# Recognition of an HMA domain-containing protein by a nanobody

The target is an HMA domain-containing protein from the Microgenomates group.

Target sequence: MKTGRAEAEGADAEANSMSEPHIQTVRISGITCGACVRLITRKLSQMEEVDAVVSVDLNGLVHAAVNKTCTEEDFEQALTGTLYTVESIQ

Starting nanobody, numbered sequentially along the chain: QVQLQESGGGLVQAGGSLRLSCAASGRTISDFNMGWFRQAPGKEREFVAAVLASTGRIYNADSVKGRFTISRDNAKNTVSLQMNSLKPEDTAVYYCAAFRRDPSTDELELYWGQGTQVTVSS

The two are predicted to dock like this:
Amino acid sequence: MKTGRAEAEGADAEANSMSEPHIQTVRISGITCGACVRLITRKLSQMEEVDAVVSVDLNGLVHAAVNKTCTEEDFEQALTGTLYTVESIQ
Amino acid sequence: QVQLQESGGGLVQAGGSLRLSCAASGRTISDFNMGWFRQAPGKEREFVAAVLASTGRIYNADSVKGRFTISRDNAKNTVSLQMNSLKPEDTAVYYCAAFRRDPSTDELELYWGQGTQVTVSS
Repeated sequence: MKTGRAEAEGADAEANSMSEPHIQTVRISGITCGACVRLITRKLSQMEEVDAVVSVDLNGLVHAAVNKTCTEEDFEQALTGTLYTVESIQ
Repeated sequence: QVQLQESGGGLVQAGGSLRLSCAASGRTISDFNMGWFRQAPGKEREFVAAVLASTGRIYNADSVKGRFTISRDNAKNTVSLQMNSLKPEDTAVYYCAAFRRDPSTDELELYWGQGTQVTVSS
């Protein structure tokens, strides 16, 4: 009765499962105008993990089509050099 | 310059179906990623579905997976959203969107339609 082997569930397997294409919804602070929307869209679109930025609202809500799940740190890295910060990933 | 016009909204009972259509004019949509969003009163705009121009890859929000199907018809310059098994929580204004990086300016282009109301009653 060998049960739930840790061998069968490693963290890498979980990450693989989350690598399927999906939408991540990210809240970003500091957005005040249309120029902000364009800059954020350009920066996030440069990420290899991002297939497309679907939308960026003036309220800071961003929908990104990703081919691999990104962390808050990944999104923060993409915004390096800007005044925008990641508040959360939903 | 892309103009988007949604149609097909209306009142439907829970469990019913509707098909939304979005007609594009001004330019062809073959190079545009296309999507649908919705917004209920007092809520933030919510992603519903998208189809990418280059790969044809389809993305669906978890809340609509298995119930809604996005499709595009480049020859007719339209995108559609088939909505089945509708629930009262699907009630919202639905917006068509077209988006891409402009190959000549390297800027992101994003165009919105005016929206069409979908109301699902119990």

Every structure and effect on binding described here is computed rather than measured.

## CDR3 and the target's strand and helix

The first step mutates serine 104 to glutamate and glutamate 109 to leucine, both in the binder's CDR3 loop. Predicted binding is essentially unchanged. Neither position holds a steady contact before or after. Elsewhere, binder Tyr59 and Arg101 settle against target Asp51 and Thr41, respectively, while binder Glu107 loses its salt bridge to target Arg38. The starting sequence remains the working design.

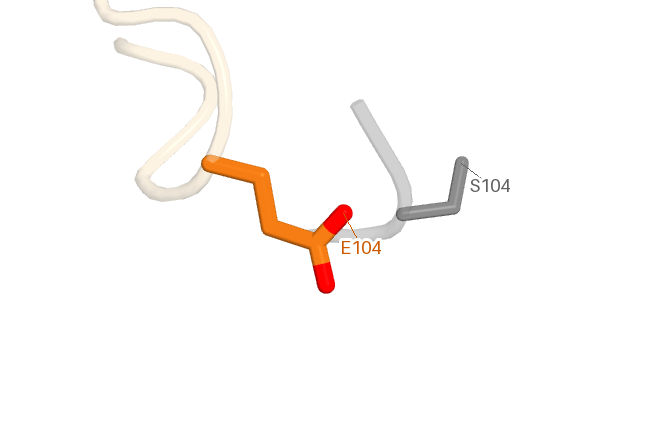
Serine 104 to glutamate, with the old binder laid onto the new pose, the old side chain gray and the new orange; target residues, blue in other close-ups, are too distant to appear. Here and below, any dashes link polar atoms that lie close in one sampled model; a bond that most other predictions lack is treated as absent in the text.

Next, phenylalanine 99 to leucine and leucine 110 to glutamine, also in CDR3, are together predicted to improve binding. Phe99 rests only on target Val54, whereas Leu99 lies along Val53, Val54 and Ser55 of that strand. Binder Leu110 merely grazes Val54, but Gln110 sits against target Val56 and hydrogen-bonds to its backbone. Fuller coverage of the strand probably explains the gain, though neither mutation can be credited alone. Both enter the working design.

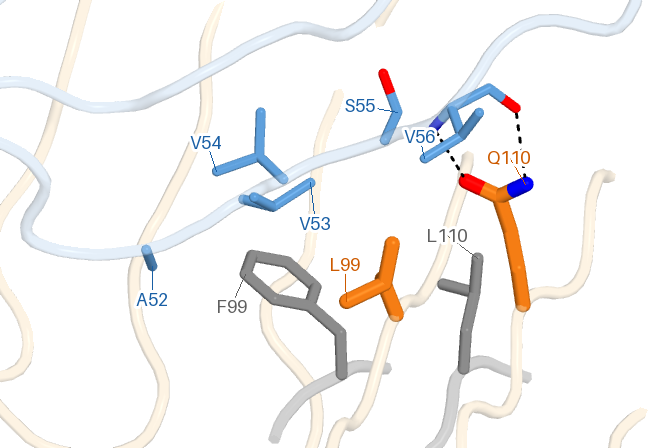
Phenylalanine 99 to leucine and leucine 110 to glutamine, beside the target strand from Ala52 to Val56.

With aspartate 106 to isoleucine and leucine 108 to tryptophan in the same loop, the nanobody is less likely to bind, by the model. Asp106 forms a salt bridge with Arg42 on the target helix, while Ile106 finds no lasting partner. Trp108 reaches target Arg42 and Ser45 but gives up the leucine's contact with Val37. The lost charge pair, the bulky ring or both may be responsible, and neither mutation is kept.

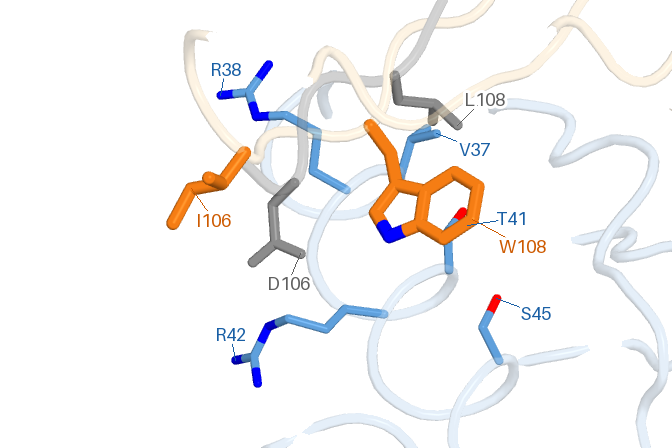
Aspartate 106 to isoleucine and leucine 108 to tryptophan, with target Val37, Arg38, Thr41, Arg42 and Ser45.

## CDR2 and the surface from target Pro21 to Val56

In CDR2, tyrosine 59 to proline is predicted to impair binding. The tyrosine covers target Pro21, His22, Ile23 and Ala65 and hydrogen-bonds to Asp51. Proline retains only Pro21 and His22, and nearby binder Arg57 loses its hold on target Pro21 and Asp51. Proline seems too short for this patch and may also distort the backbone, so Tyr59 stays.

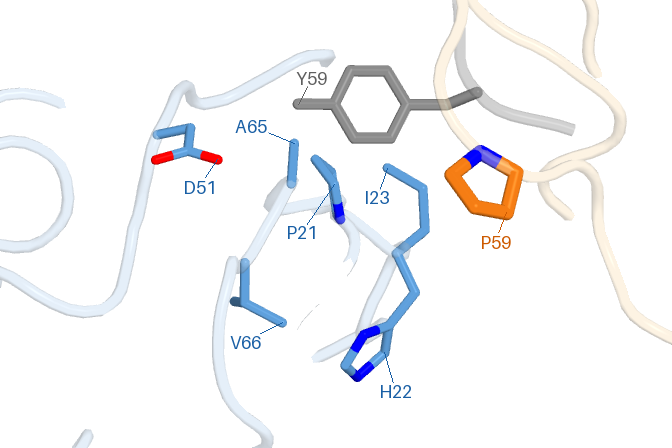
Tyrosine 59 to proline, near target Pro21, His22, Ile23, Asp51 and Ala65.

The following step combines leucine 52 to glutamine in CDR2 with glutamine 110 to lysine in CDR3, and predicted binding is sharply reduced. In the working design, Leu52 leans on target Ala52 and Gln110 engages target Val56. The variant cannot be placed reliably on the target, so its contacts offer no explanation and the two effects cannot be separated. It is set aside.

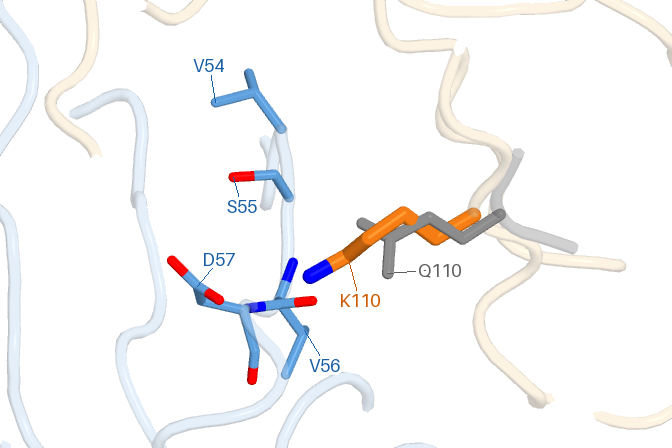
Glutamine 110 to lysine, with the variant laid onto the earlier design's pose beside target Val54, Ser55, Val56 and Asp57.

Mutating leucine 99 to alanine makes the nanobody less likely to bind, by the model. Where leucine spans target Val53 to Ser55, the methyl group of alanine only brushes Val54. Binder Phe37 also loses target Ser55, and binder Asp106 its salt bridge to Arg42. The strand appears to need more nonpolar volume than alanine supplies, and Leu99 is retained.

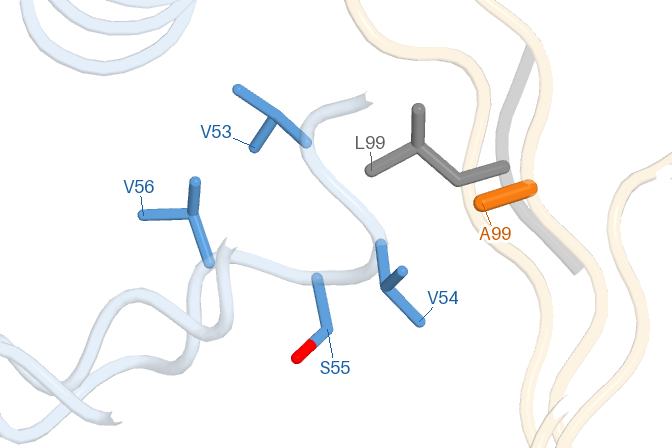
Leucine 99 to alanine, opposite target Val53, Val54, Ser55 and Val56.

## Side chains facing the helix and the Pro21 patch

Arginine 101 to tyrosine, in CDR3, is predicted to improve binding greatly. Both side chains lie against target Thr41 and Arg42, but tyrosine extends the contact to Ser45. Its ring plausibly offers the helix a broad, rigid surface, and the mutation also removes a positive charge from beside Arg42. Tyr101 joins the working design.

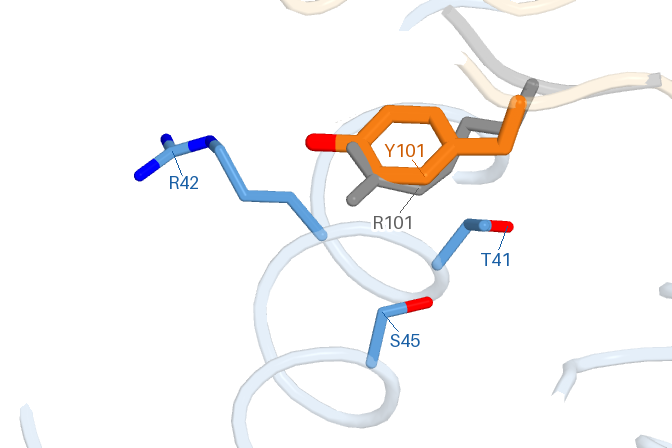
Arginine 101 to tyrosine, with target Thr41, Arg42 and Ser45.

When CDR2 receives alanine 50 to methionine and tyrosine 59 to isoleucine, predicted binding is much reduced. Met50 touches target Val54, just as alanine does, while Ile59 keeps target Pro21 to Ile23 but misses Ala65. Binder Phe37, Leu52 and Leu99 also lose contacts along the Val54 strand. Methionine may crowd that strand, or isoleucine may be a poor substitute for the ring. Both mutations are dropped.

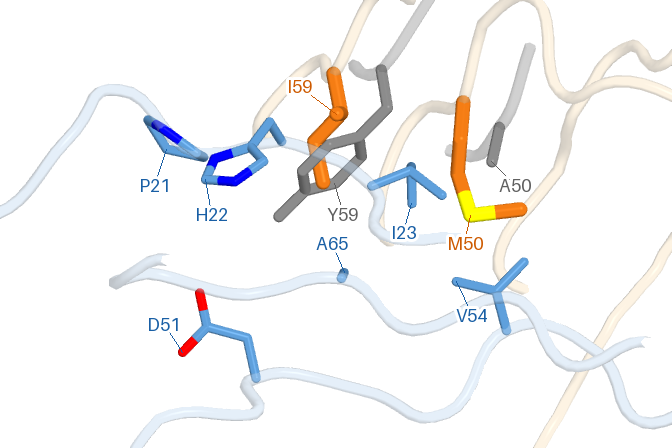
Alanine 50 to methionine and tyrosine 59 to isoleucine, with target Pro21, His22, Ile23, Val54 and Ala65.

Tyrosine 101 to leucine leaves the nanobody far less likely to bind, by the model. Leucine still meets target Thr41 and Arg42 but falls short of Ser45. Since leucine is also neutral, removal of the original positive charge is unlikely to be the whole benefit of tyrosine, whose ring or reach probably matters. The working design keeps Tyr101.

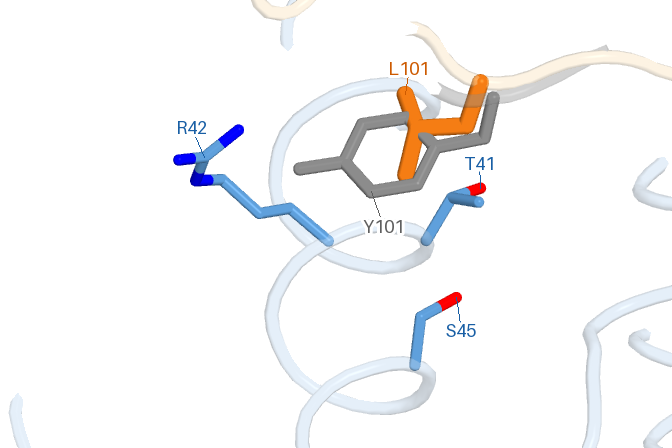
Tyrosine 101 to leucine, alongside target Thr41, Arg42 and Ser45.

Pairing arginine 57 to leucine in CDR2 with tyrosine 101 to phenylalanine is predicted to impair binding. Leu57 loses the arginine's contact with target Pro21, whereas Phe101 covers the same helix residues as tyrosine. The visible loss is thus at position 57, but a role for the tyrosine hydroxyl cannot be excluded. The pair is not carried forward.

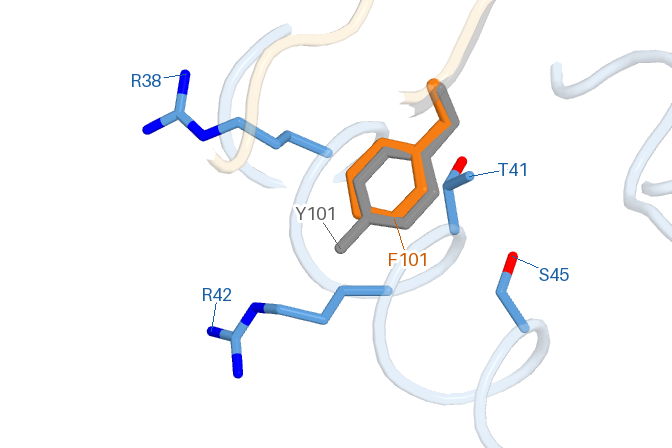
Tyrosine 101 to phenylalanine, with target Arg38, Thr41, Arg42 and Ser45.

After aspartate 106 to valine in CDR3, predicted binding is strongly reduced. In the working design the carboxylate forms salt bridges with target Arg38 and Arg42, which valine scarcely reaches. Valine is similar in size but uncharged, and no other contact changes, which points to charge complementarity with this basic face of the helix. Asp106 stays.

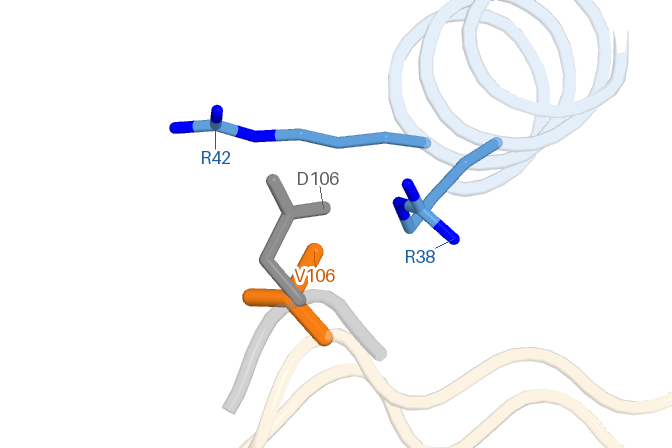
Aspartate 106 to valine, facing target Arg38 and Arg42.

## CDR2 and the latter half of CDR3

The next step brings isoleucine 58 to threonine in CDR2 and glutamine 110 to leucine in CDR3, and predicted binding is improved. Position 58 has no stable target contact in either form. Leu110, the starting residue restored, trades glutamine's hydrogen bond to the backbone of target Val56 for nonpolar contact with that residue. In the binder framework, Trp112 now bonds to that backbone and Arg45 gains a salt bridge with target Asp57.

This arrangement may explain the gain, although Thr58 could contribute indirectly. It also cautions against crediting Gln110 for the earlier improvement it shares with Leu99. Both new mutations pass into the working design.

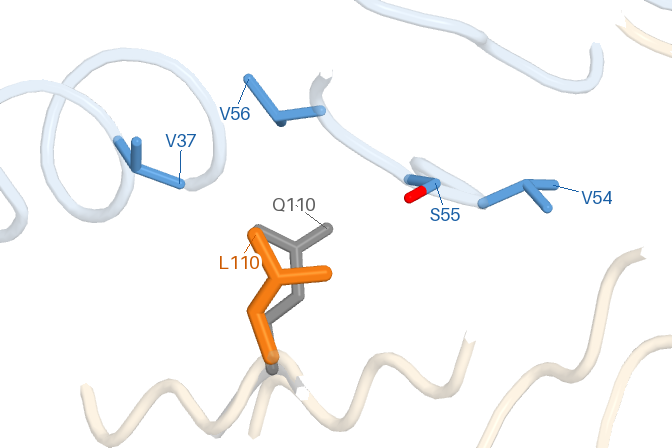
Glutamine 110 to leucine, with target Val37, Val54, Ser55 and Val56.

Arginine 57 to methionine leaves predicted binding about the same. Methionine rests on target Pro21 as arginine does, suggesting that a long, flexible side chain serves here with or without a charge. The working design retains Arg57.

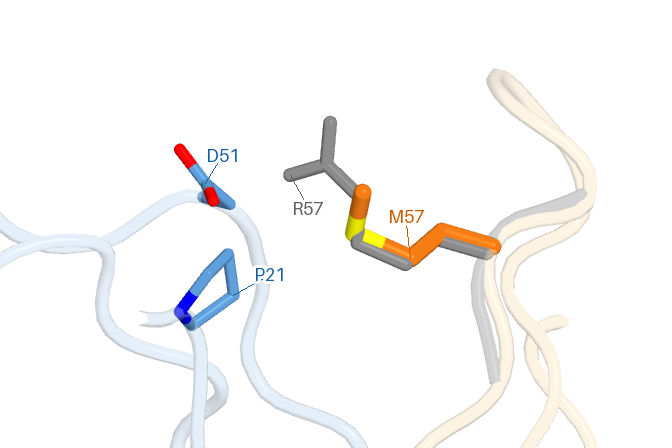
Arginine 57 to methionine, near target Pro21 and Asp51.

In CDR3, leucine 108 to proline is predicted to impair binding severely. Leucine fits against Val37, Arg38 and Thr41 of the target helix, and proline keeps only Arg38. The hydrogen bond from binder Trp112 to target Val56 also disappears, so proline may reshape the loop as well as remove nonpolar surface. The mutation is discarded.

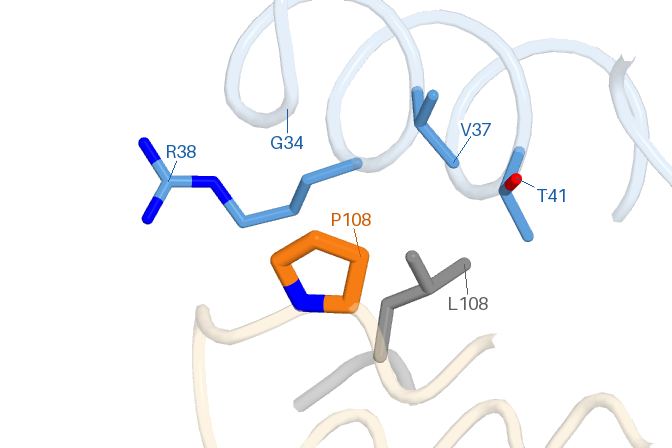
Leucine 108 to proline, with target Gly34, Val37, Arg38 and Thr41.

Arginine 57 to methionine returns together with serine 104 to lysine, and the nanobody is about as likely to bind as before, by the model. Met57 again preserves the contact with target Pro21, and Lys104, like serine, finds no steady partner. Neither is adopted.

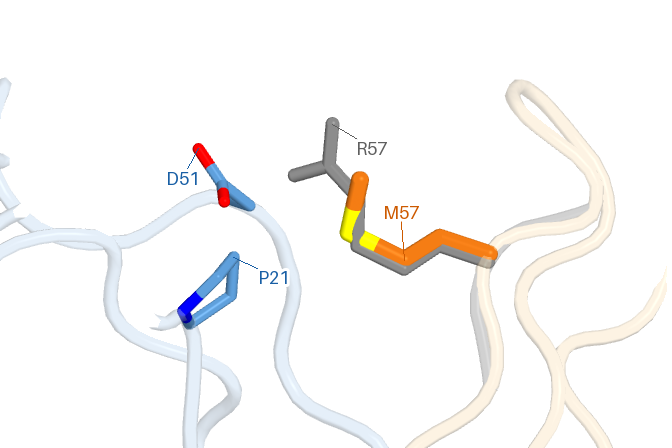
Arginine 57 to methionine in the double mutant, beside target Pro21 and Asp51.

With serine 104 to lysine alone, predicted binding is again effectively unchanged, and serine stays. Neither side chain engages the target consistently. Together with the earlier glutamate variant, this suggests that the position tolerates either charge because it lies outside the contact surface.

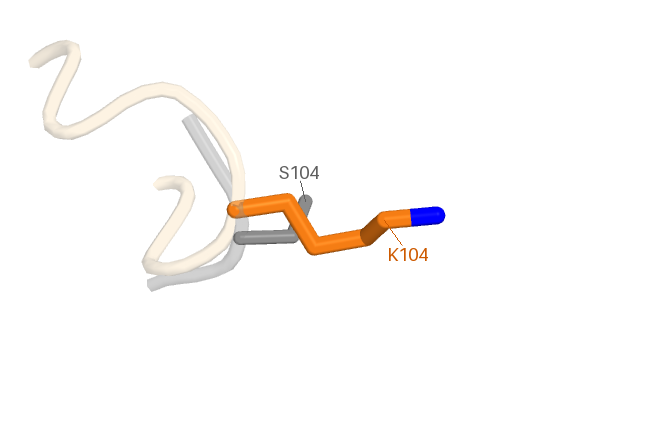
Serine 104 to lysine, with no target residue near enough to be drawn.

Mutating leucine 110 to threonine reduces predicted binding. The shorter, more polar side chain only skims target Val56, and the links from binder Arg45 to target Asp57 and from binder Trp112 to the Val56 backbone are lost. Leucine's fit therefore seems to support the neighboring polar contacts, and it is kept.

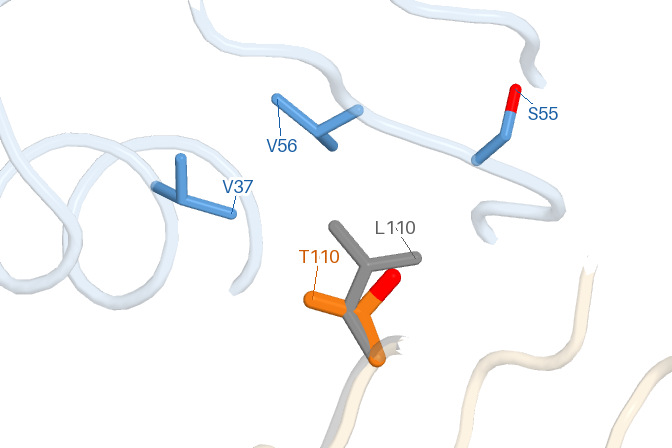
Leucine 110 to threonine, with target Val37, Ser55 and Val56.

Tyrosine 59 to phenylalanine in CDR2, combined with leucine 108 to methionine in CDR3, makes the nanobody less likely to bind, by the model. Each new side chain touches the same target residues as its predecessor, so the local contacts do not explain the result. Elsewhere, binder Arg45 and Asp106 lose their salt bridges to target Asp57 and Arg38, respectively, perhaps through a small shift in pose. Neither mutation is retained.

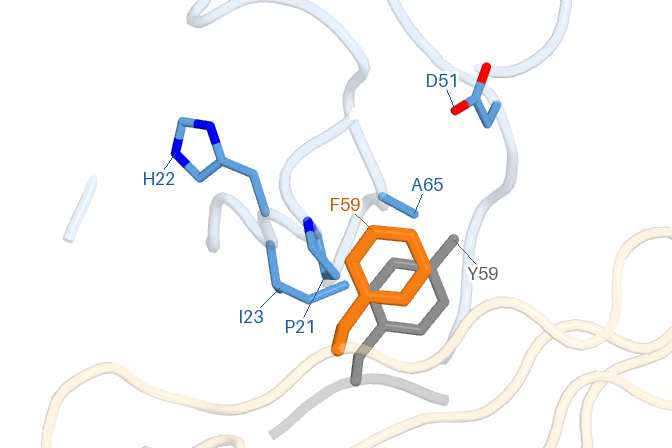
Tyrosine 59 to phenylalanine, among target Pro21, His22, Ile23, Asp51 and Ala65.

## The whole interface

The best design overall carries isoleucine 58 to threonine, phenylalanine 99 to leucine and arginine 101 to tyrosine, with position 110 back at leucine. Its predicted binding is greatly improved over the start, and its interface is modelled with confidence.

Final sequence: QVQLQESGGGLVQAGGSLRLSCAASGRTISDFNMGWFRQAPGKEREFVAAVLASTGRTYNADSVKGRFTISRDNAKNTVSLQMNSLKPEDTAVYYCAALRYDPSTDELELYWGQGTQVTVSS

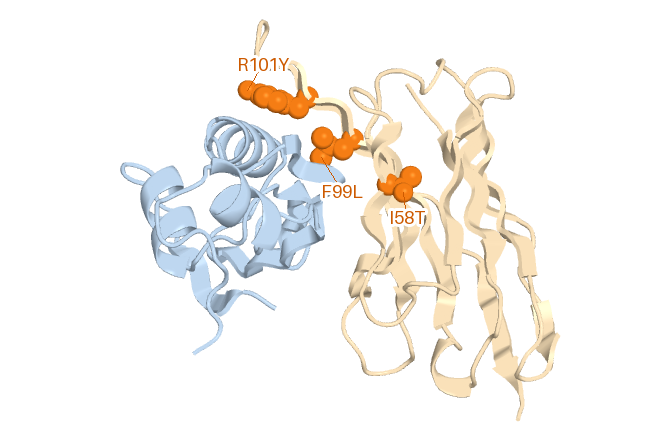
The final complex, with the target pale blue, the binder pale orange and the side chains that differ from the start as orange spheres.

Against the target helix, the predictions favor tyrosine at binder position 101 to reach Ser45, aspartate at 106 to pair with Arg38 and Arg42, and leucine at 108 to cover Val37 and Thr41. Along the target strand from Val53 to Val56, they favor medium-sized nonpolar side chains, with leucines at 99 and 110, flanked by hydrogen bonds from binder Asn33 and Trp112 to the target backbone. Binder Ala50 and Leu52 adjoin this strand, and Tyr59 is the preferred cover for target Pro21 to Ile23 and Ala65. Framework Glu44 and Arg45 add salt bridges to target Arg27 and Asp57.

The predictions argue against proline at binder positions 59 and 108, small side chains at 99 and 110, leucine at 101 and loss of the negative charge at 106. Position 104 accepts either charge and position 57 accepts methionine, but neither offers a predicted gain.